# Mutating a nanobody against a DUF2188 protein

The target, a DUF2188 domain-containing protein from Phenylobacterium: MRTIEIVPAEGGWMVRSDAVENDLFFKSGASAESAAIRLAQGLADAGEHSDVQIYLRDGSLARRFTVPSIKRLEDVMALEMA

The starting binder, a nanobody (VHH): DVQLVESGGGLVQPGGSLRLSCAASGDTVSNLSMGWYRQAPGKQRELVATILGKGFTSYADSVKGRFTISRDNAKNTVYLQMNSLRPEDTAVYYCNALRFLGFGDSDSYWGQGTLVTVSS

Predicted structure:
Amino acid sequence: MRTIEIVPAEGGWMVRSDAVENDLFFKSGASAESAAIRLAQGLADAGEHSDVQIYLRDGSLARRFTVPSIKRLEDVMALEMA
Amino acid sequence: DVQLVESGGGLVQPGGSLRLSCAASGDTVSNLSMGWYRQAPGKQRELVATILGKGFTSYADSVKGRFTISRDNAKNTVYLQMNSLRPEDTAVYYCNALRFLGFGDSDSYWGQGTLVTVSS
């Protein structure tokens, strides 16, 4: 399970994750949201689940949801869990 | 400012279906991160489903395969189709919109809630 955070920053929004070495800065929250989803989808293609979290300036957690690994892995695991 | 009005709640038997509506005004639902939450008595409010501005959707594990979030941009409305309802789905359902602002600011908006009761 990887973590992807969207957090407020000076002048914009930061996307942070244990899956990338450097924080990504975006002026637009919509761009930060899109980038976080693209990262989560790339991790899903690699067989990893992601936990996406969106924080507001007051520190509160506005959204938390998972992006699961892709369906082919689930299909294979369902066959092998016997 | 964004205003959200939920509708479609009611009493339904187990196994039944309901469709909730969240009519938005003040901004376009495709510009917002929209979500459905629910809160049962004595429990914390939980995210049930979300639809992001570009159409990405996600669901809580407890509702996957039974609930579907969708939107109609022309009506500026977000829907939650709830199928195969169970007594544990009984809750007040809230629509939430997250609007990103400049400089790392944001606003969060909540509707009044609509009660869903799943009981025999």

The site spans a target helix carrying E33 and I37, a strand running from A62 to V67, and a patch around W13, I54 and R57. The binder's CDR2 loop lies against target I37 and F65, its CDR3 reaches toward W13 and R57, and its S33, Y37 and N96 hydrogen-bond to target R63.

All structures and binding effects here are computed predictions, not measurements. Numbering is sequential along each chain, and mutated positions always belong to the binder.

## CDR3 and its neighbors

The first design carries L to R at position 52, L to M at 101 and S to T at 108, and it is dropped: predicted binding is far worse. It has no reliable modelled placement, so its contacts cannot be read. Binder L52 normally rests against target E33 and I37, and a long, charged arginine may fit this partly hydrophobic spot poorly, though the other mutations could contribute.

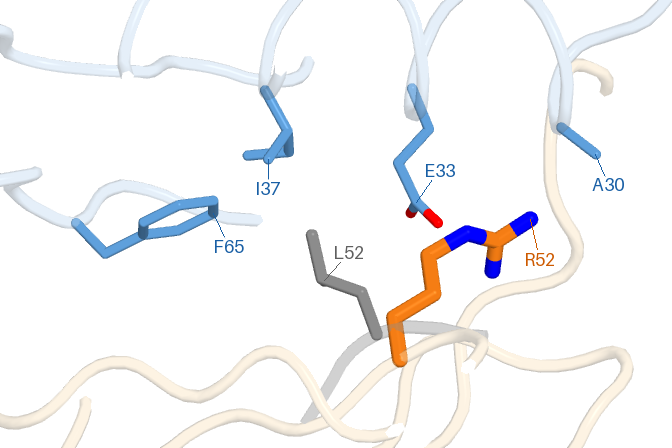
L to R at position 52, overlaid on the earlier pose, with the old side chain gray, the new one orange and target A30, E33, I37 and F65 blue. The close-ups each come from a single predicted structure, whose polar contacts are dashed; some don't hold up in repeat predictions, and the text doesn't count them.

Here F to W at position 103 and S to T at 108 are examined. Predicted binding is greatly enhanced, making this the best design so far. Binder W103 keeps the backbone hydrogen bond to target R57 and adds contact with G11. Binder S108 had no steady partner, whereas T108 meets target L56, plausibly helped by threonine's extra methyl group. Both mutations carry forward.

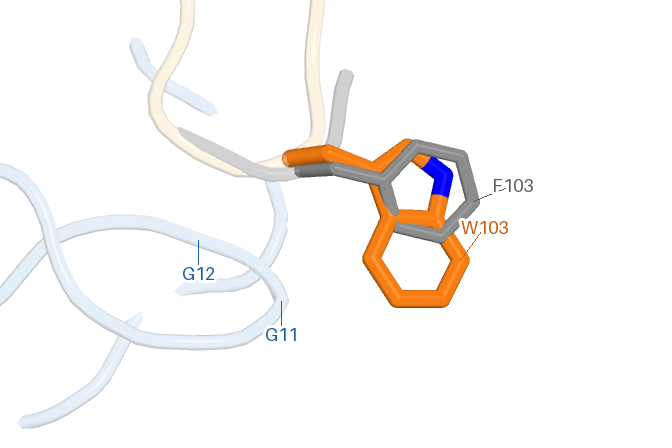
F to W at position 103, beside target G11 and G12.

Next come S to T at position 33 and F to W at 100. The predicted call is enhanced binding, and both join the best design so far. Binder T33 keeps a backbone hydrogen bond to target R63, while its side chain switches from R63 to target E33. Binder W100 covers the same target residues as the phenylalanine did: W13, G29, E33 and I54.

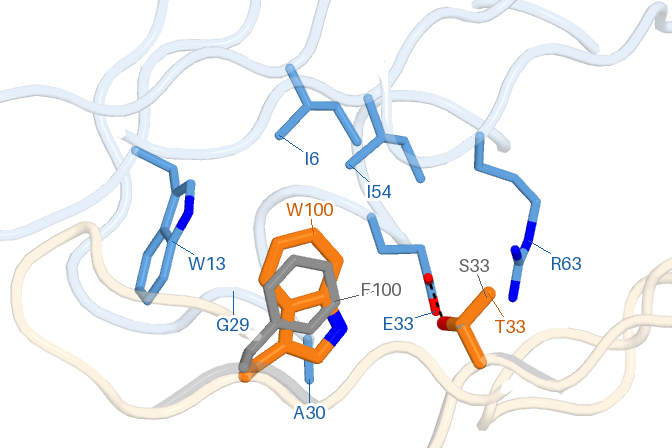
F to W at position 100 and S to T at 33, among target W13, G29, E33, I54 and R63.

With K to G at position 54 and G to D at 102, the binder is predicted to grip about the same, and neither is adopted. The old residues only graze target S34 and W13, respectively, and the new ones find no steady partner. The backbone hydrogen bond between binder G104 and target G12 also disappears, suggesting that it is dispensable.

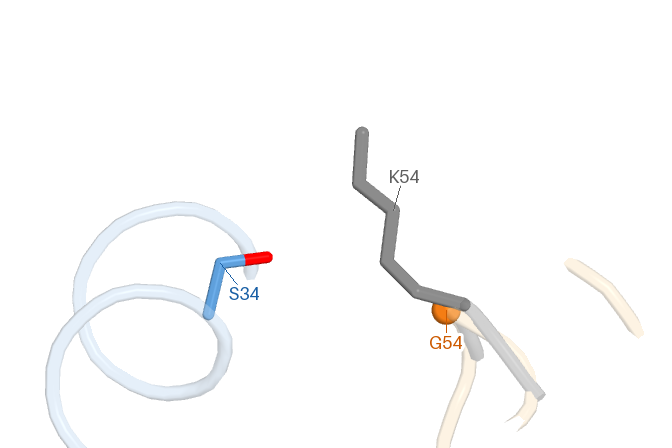
K to G at position 54, beside target S34.

The design with L to A at position 52 and S to Q at 58 is dropped, as it is predicted to bind worse. Binder L52 lies against target E33, I37 and F65, while alanine hardly reaches the helix. Binder Q58 stays on target F65 but loses serine's hydrogen bond to the T66 backbone. Lost hydrophobic bulk at 52 is a plausible cause, though it is not isolated.

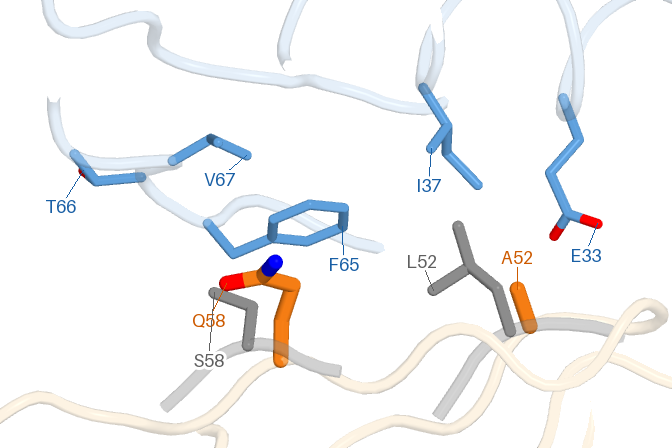
S to Q at position 58 and L to A at 52, with target E33, I37, F65 and T66.

Here two reversions are examined, W to F at positions 100 and 103. Predicted binding is essentially unaffected, and the best design so far keeps its tryptophans. Each phenylalanine makes the same contacts as the larger ring it replaces. This design differs from the start only by binder T33 and T108, so those threonines together appear sufficient for the earlier gains.

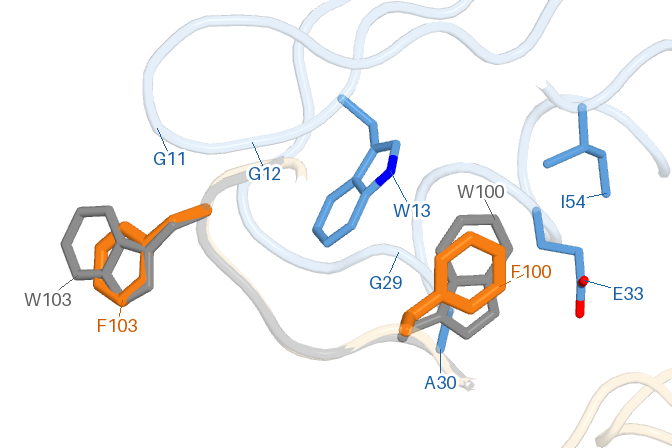
W to F at positions 100 and 103, with target G11, W13, G29, E33 and I54.

## Around target R57 and F65

For M to F at position 34 with D to W at 105, the prediction is sharply reduced binding. Either residue at 34 only brushes target R63. Binder D105 forms a salt bridge with target R57, whereas W105 finds no lasting contact. Losing the charge pair may matter, but so may added bulk, particularly as position 34 usually points into a nanobody's core.

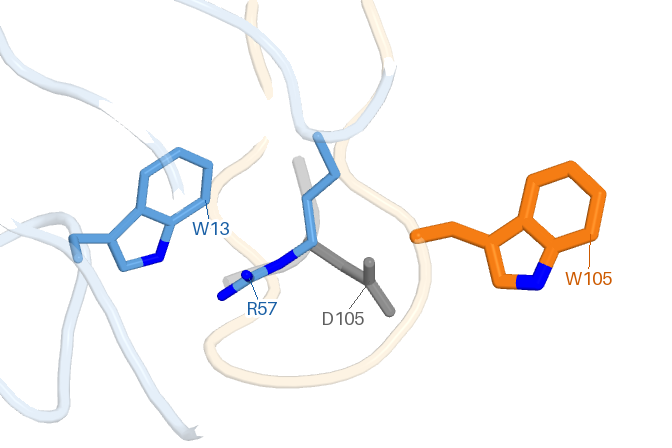
D to W at position 105, near target W13 and R57.

With S to D at position 58 and D to R at 105, the modelled grip is far weaker. Binder D58 remains against hydrophobic target F65, an awkward neighbor for a charge, and loses the bond to T66. Binder R105 gives up the salt bridge and merely skims target W13. Repulsion from target R57 is possible, and binder W103 loses its backbone bond to that residue too.

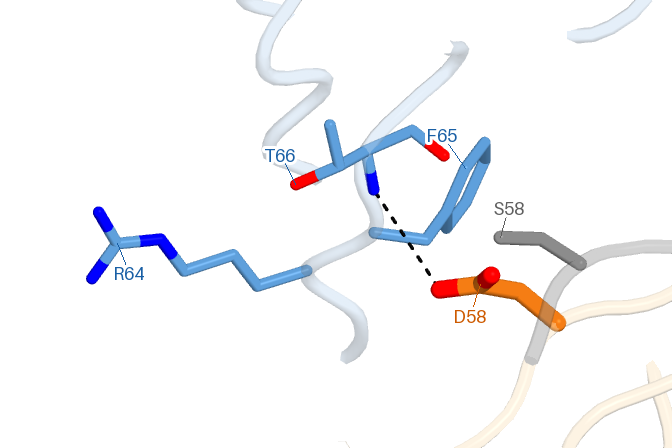
S to D at position 58, beside target R64, F65 and T66.

The design with L to F at position 52 and G to R at 104 is set aside, with far worse predicted binding. Binder F52 retains leucine's partners, while R104 bonds through its backbone to target R57 instead of G12. Meanwhile binder T50 and F56 lose contact with target F65. Glycine permits backbone shapes that other residues resist, so replacing it may distort CDR3 and shift the binder.

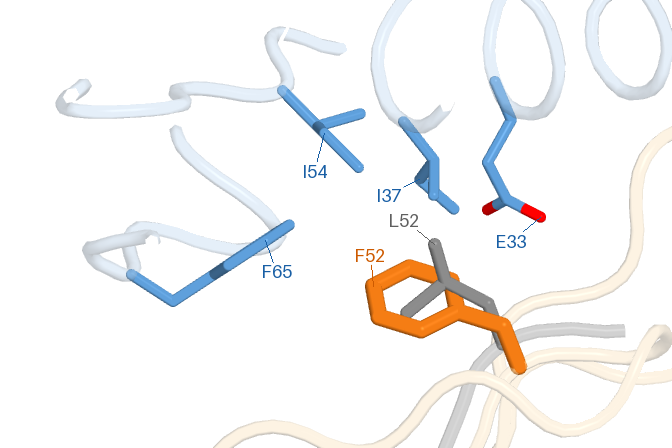
L to F at position 52, among target E33, I37, I54 and F65.

## The helix at target E33 and the surface beside it

Here T to D at position 33, S to D at 58 and W to F at 100 are examined. Computed binding is greatly diminished. Binder T33 hydrogen-bonds to target E33, but D33 sets a negative charge beside that glutamate, making repulsion a likely contributor. Binder F100 loses contact with E33 as well, while D58 keeps both of serine's contacts this time.

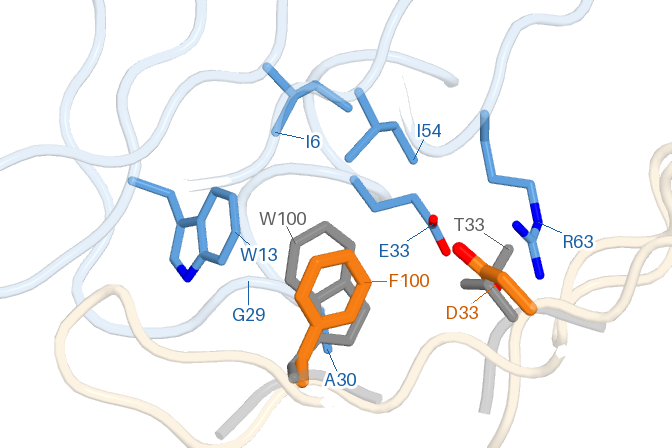
W to F at position 100 and T to D at 33, with target W13, E33, I54 and R63.

Next are G to H at position 53 and F to V at 56. The predicted call is much reduced binding. Binder H53 keeps glycine's backbone bond to target E33, adds another hydrogen bond there and leans on A30. However, binder F56 spans target I37, F65 and V67, and valine reaches only I37. The new contacts may fail to repay the loss of that ring, or histidine may itself crowd the helix.

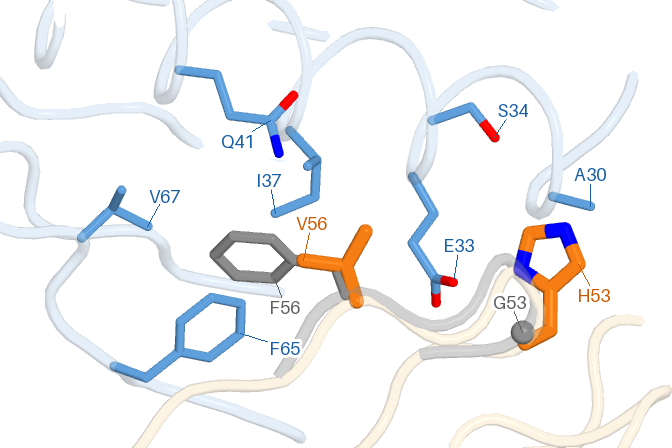
F to V at position 56 and G to H at 53, with target A30, E33, I37, F65 and V67.

With T to D at position 33, L to I at 98 and W to F at 100, the binder is expected to hold on far less well. Binder D33 again faces the like charge of target E33. Binder residue 98 moves from target I54 to A62 and R63, and F100 also leaves I54. Since F100 is tolerated in an earlier design, suspicion falls on the aspartate and perhaps the isoleucine.

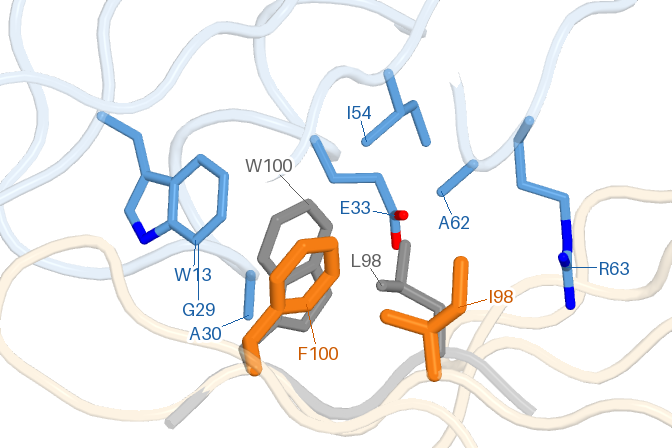
W to F at position 100 and L to I at 98, with target W13, E33, I54, A62 and R63.

The design with T to I at position 33, G to D at 102 and G to R at 104 is discarded, because predicted binding is far worse. Binder I33 touches target E33 and R63 but has no hydroxyl to bond with the glutamate. Binder R104 loses glycine's bond to target G12 and scarcely meets R57. Binder D102 stays peripheral and is tolerated earlier, which points toward the other two mutations.

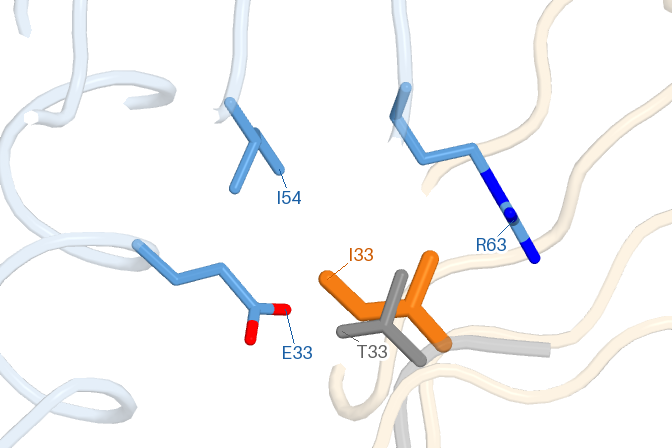
T to I at position 33, beside target E33, I54 and R63.

Here T to E at position 50, G to R at 104 and S to K at 106 are examined. Predicted binding is severely diminished, and no dependable arrangement of the complex emerges. In the best design so far, binder T50 hydrogen-bonds to target R63 and touches F65, G104 bonds to target G12, and S106 lightly contacts target Y55 and L56. Long, charged replacements may not fit, but there are no new contacts to confirm this.

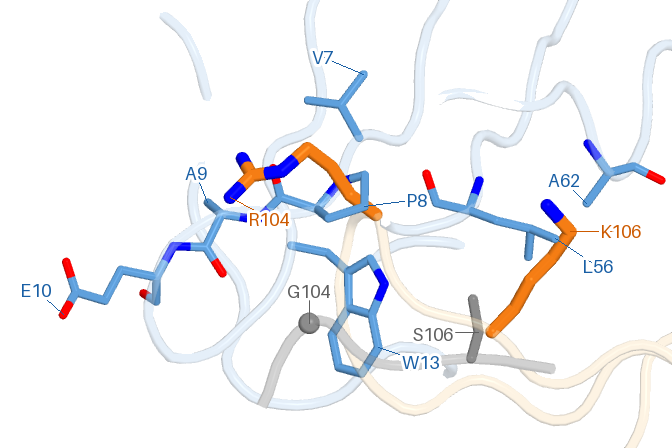
G to R at position 104 and S to K at 106, overlaid on the earlier pose near target E10, W13, L56 and A62.

For T to W at position 33 with W to V at 100, the prediction is far weaker binding. This design also lacks a trustworthy placement, so only the old contacts offer clues. Tryptophan may be too large for threonine's spot by target E33 and R63, and valine too small to cover the target surface from W13 to I54.

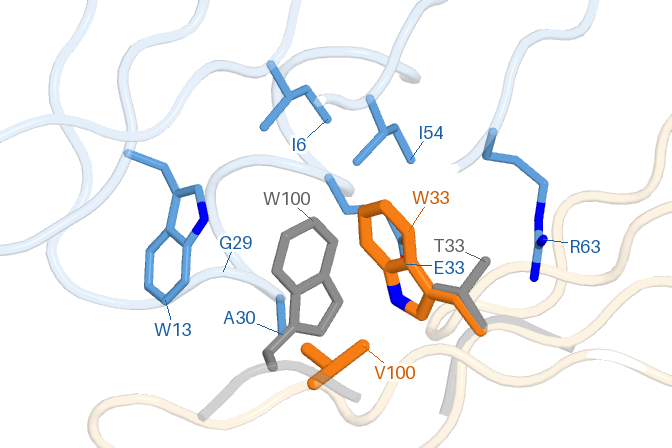
W to V at position 100 and T to W at 33, overlaid on the earlier pose with target W13, G29, E33, I54 and R63.

## CDR2 between helix and strand

With L to V at position 52 and G to S at 53, the predicted grip is far poorer. Binder V52 still meets target E33 and I37 but falls short of F65, and binder S53 loses glycine's backbone bond to target E33. As with alanine, a shorter residue at 52 seems unable to bridge helix and strand, although replacing the glycine may matter as much.

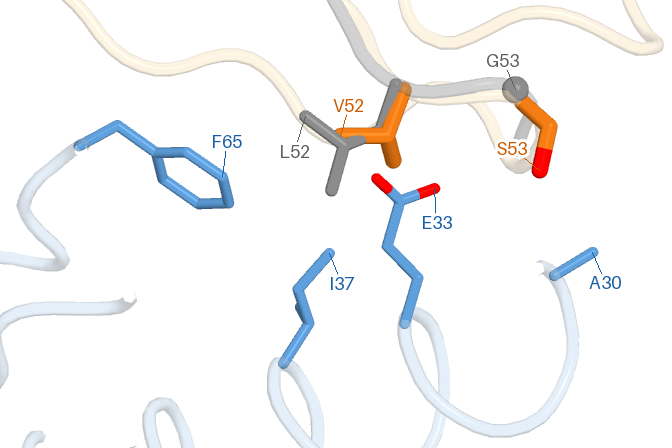
L to V at position 52 and G to S at 53, with target A30, E33, I37 and F65.

The design with L to F at position 52, S to A at 58 and D to S at 105 is a keeper: it is predicted to bind better and becomes the best design so far. Binder F52 holds target E33, I37 and F65 and now reaches I54. Binder A58 stays on target F65 without bonding to T66, and S105 gives up the salt bridge to target R57.

Neither polar contact is therefore essential, and fuller hydrophobic packing may explain the gain, though no mutation is isolated. The earlier losses involving position 105 may reflect bulk, positive charge or the accompanying mutations. Likewise, the earlier loss with F52 now points more toward R104.

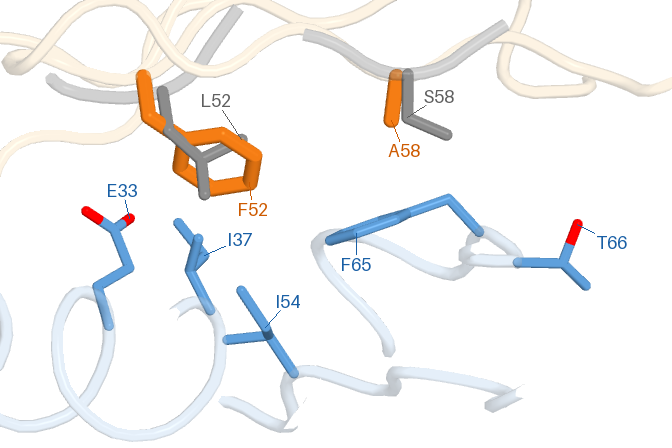
L to F at position 52 and S to A at 58, with target E33, I37, I54, F65 and T66.

## The whole interface

This last design is the best overall, with far better predicted binding than the start and a confidently modelled interface. It carries T33, F52, A58, W100, W103, S105 and T108.

Its sequence: DVQLVESGGGLVQPGGSLRLSCAASGDTVSNLTMGWYRQAPGKQRELVATIFGKGFTAYADSVKGRFTISRDNAKNTVYLQMNSLRPEDTAVYYCNALRWLGWGSSDTYWGQGTLVTVSS

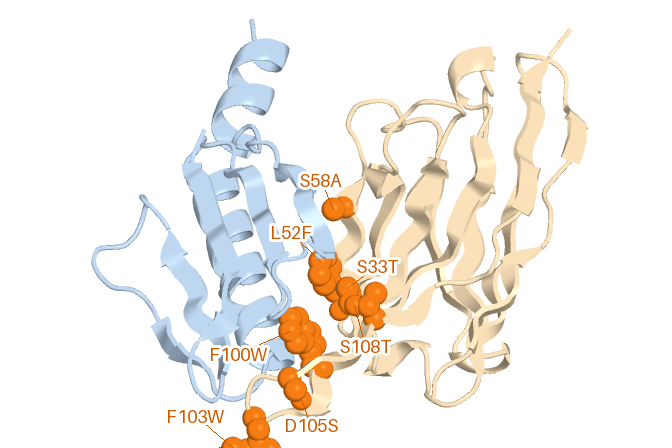
The final complex, with the target pale blue, the binder pale orange and side chains that differ from the start as orange spheres.

The predictions favor hydrophobic coverage between the target's helix and strands. That means phenylalanine or leucine at binder position 52 and phenylalanine at 56, against target I37 and F65, plus an aromatic ring at 100 against target W13 and I54. Beside these sits a polar cluster, in which binder T33, Y37, T50 and N96 hydrogen-bond to target R63 and T33 also engages target E33. Small, uncharged residues suit binder positions 58 and 105, and the favored designs have threonine at 108 and glycine at 53 and 104.

Because the mutations come in groups, the warnings are inferences. The predictions argue against aspartate or a bulky hydrophobe at binder position 33, shrinking 52, 56 or 100 to a small aliphatic residue, charge at 52 or 58, arginine at 104, and arginine or tryptophan at 105.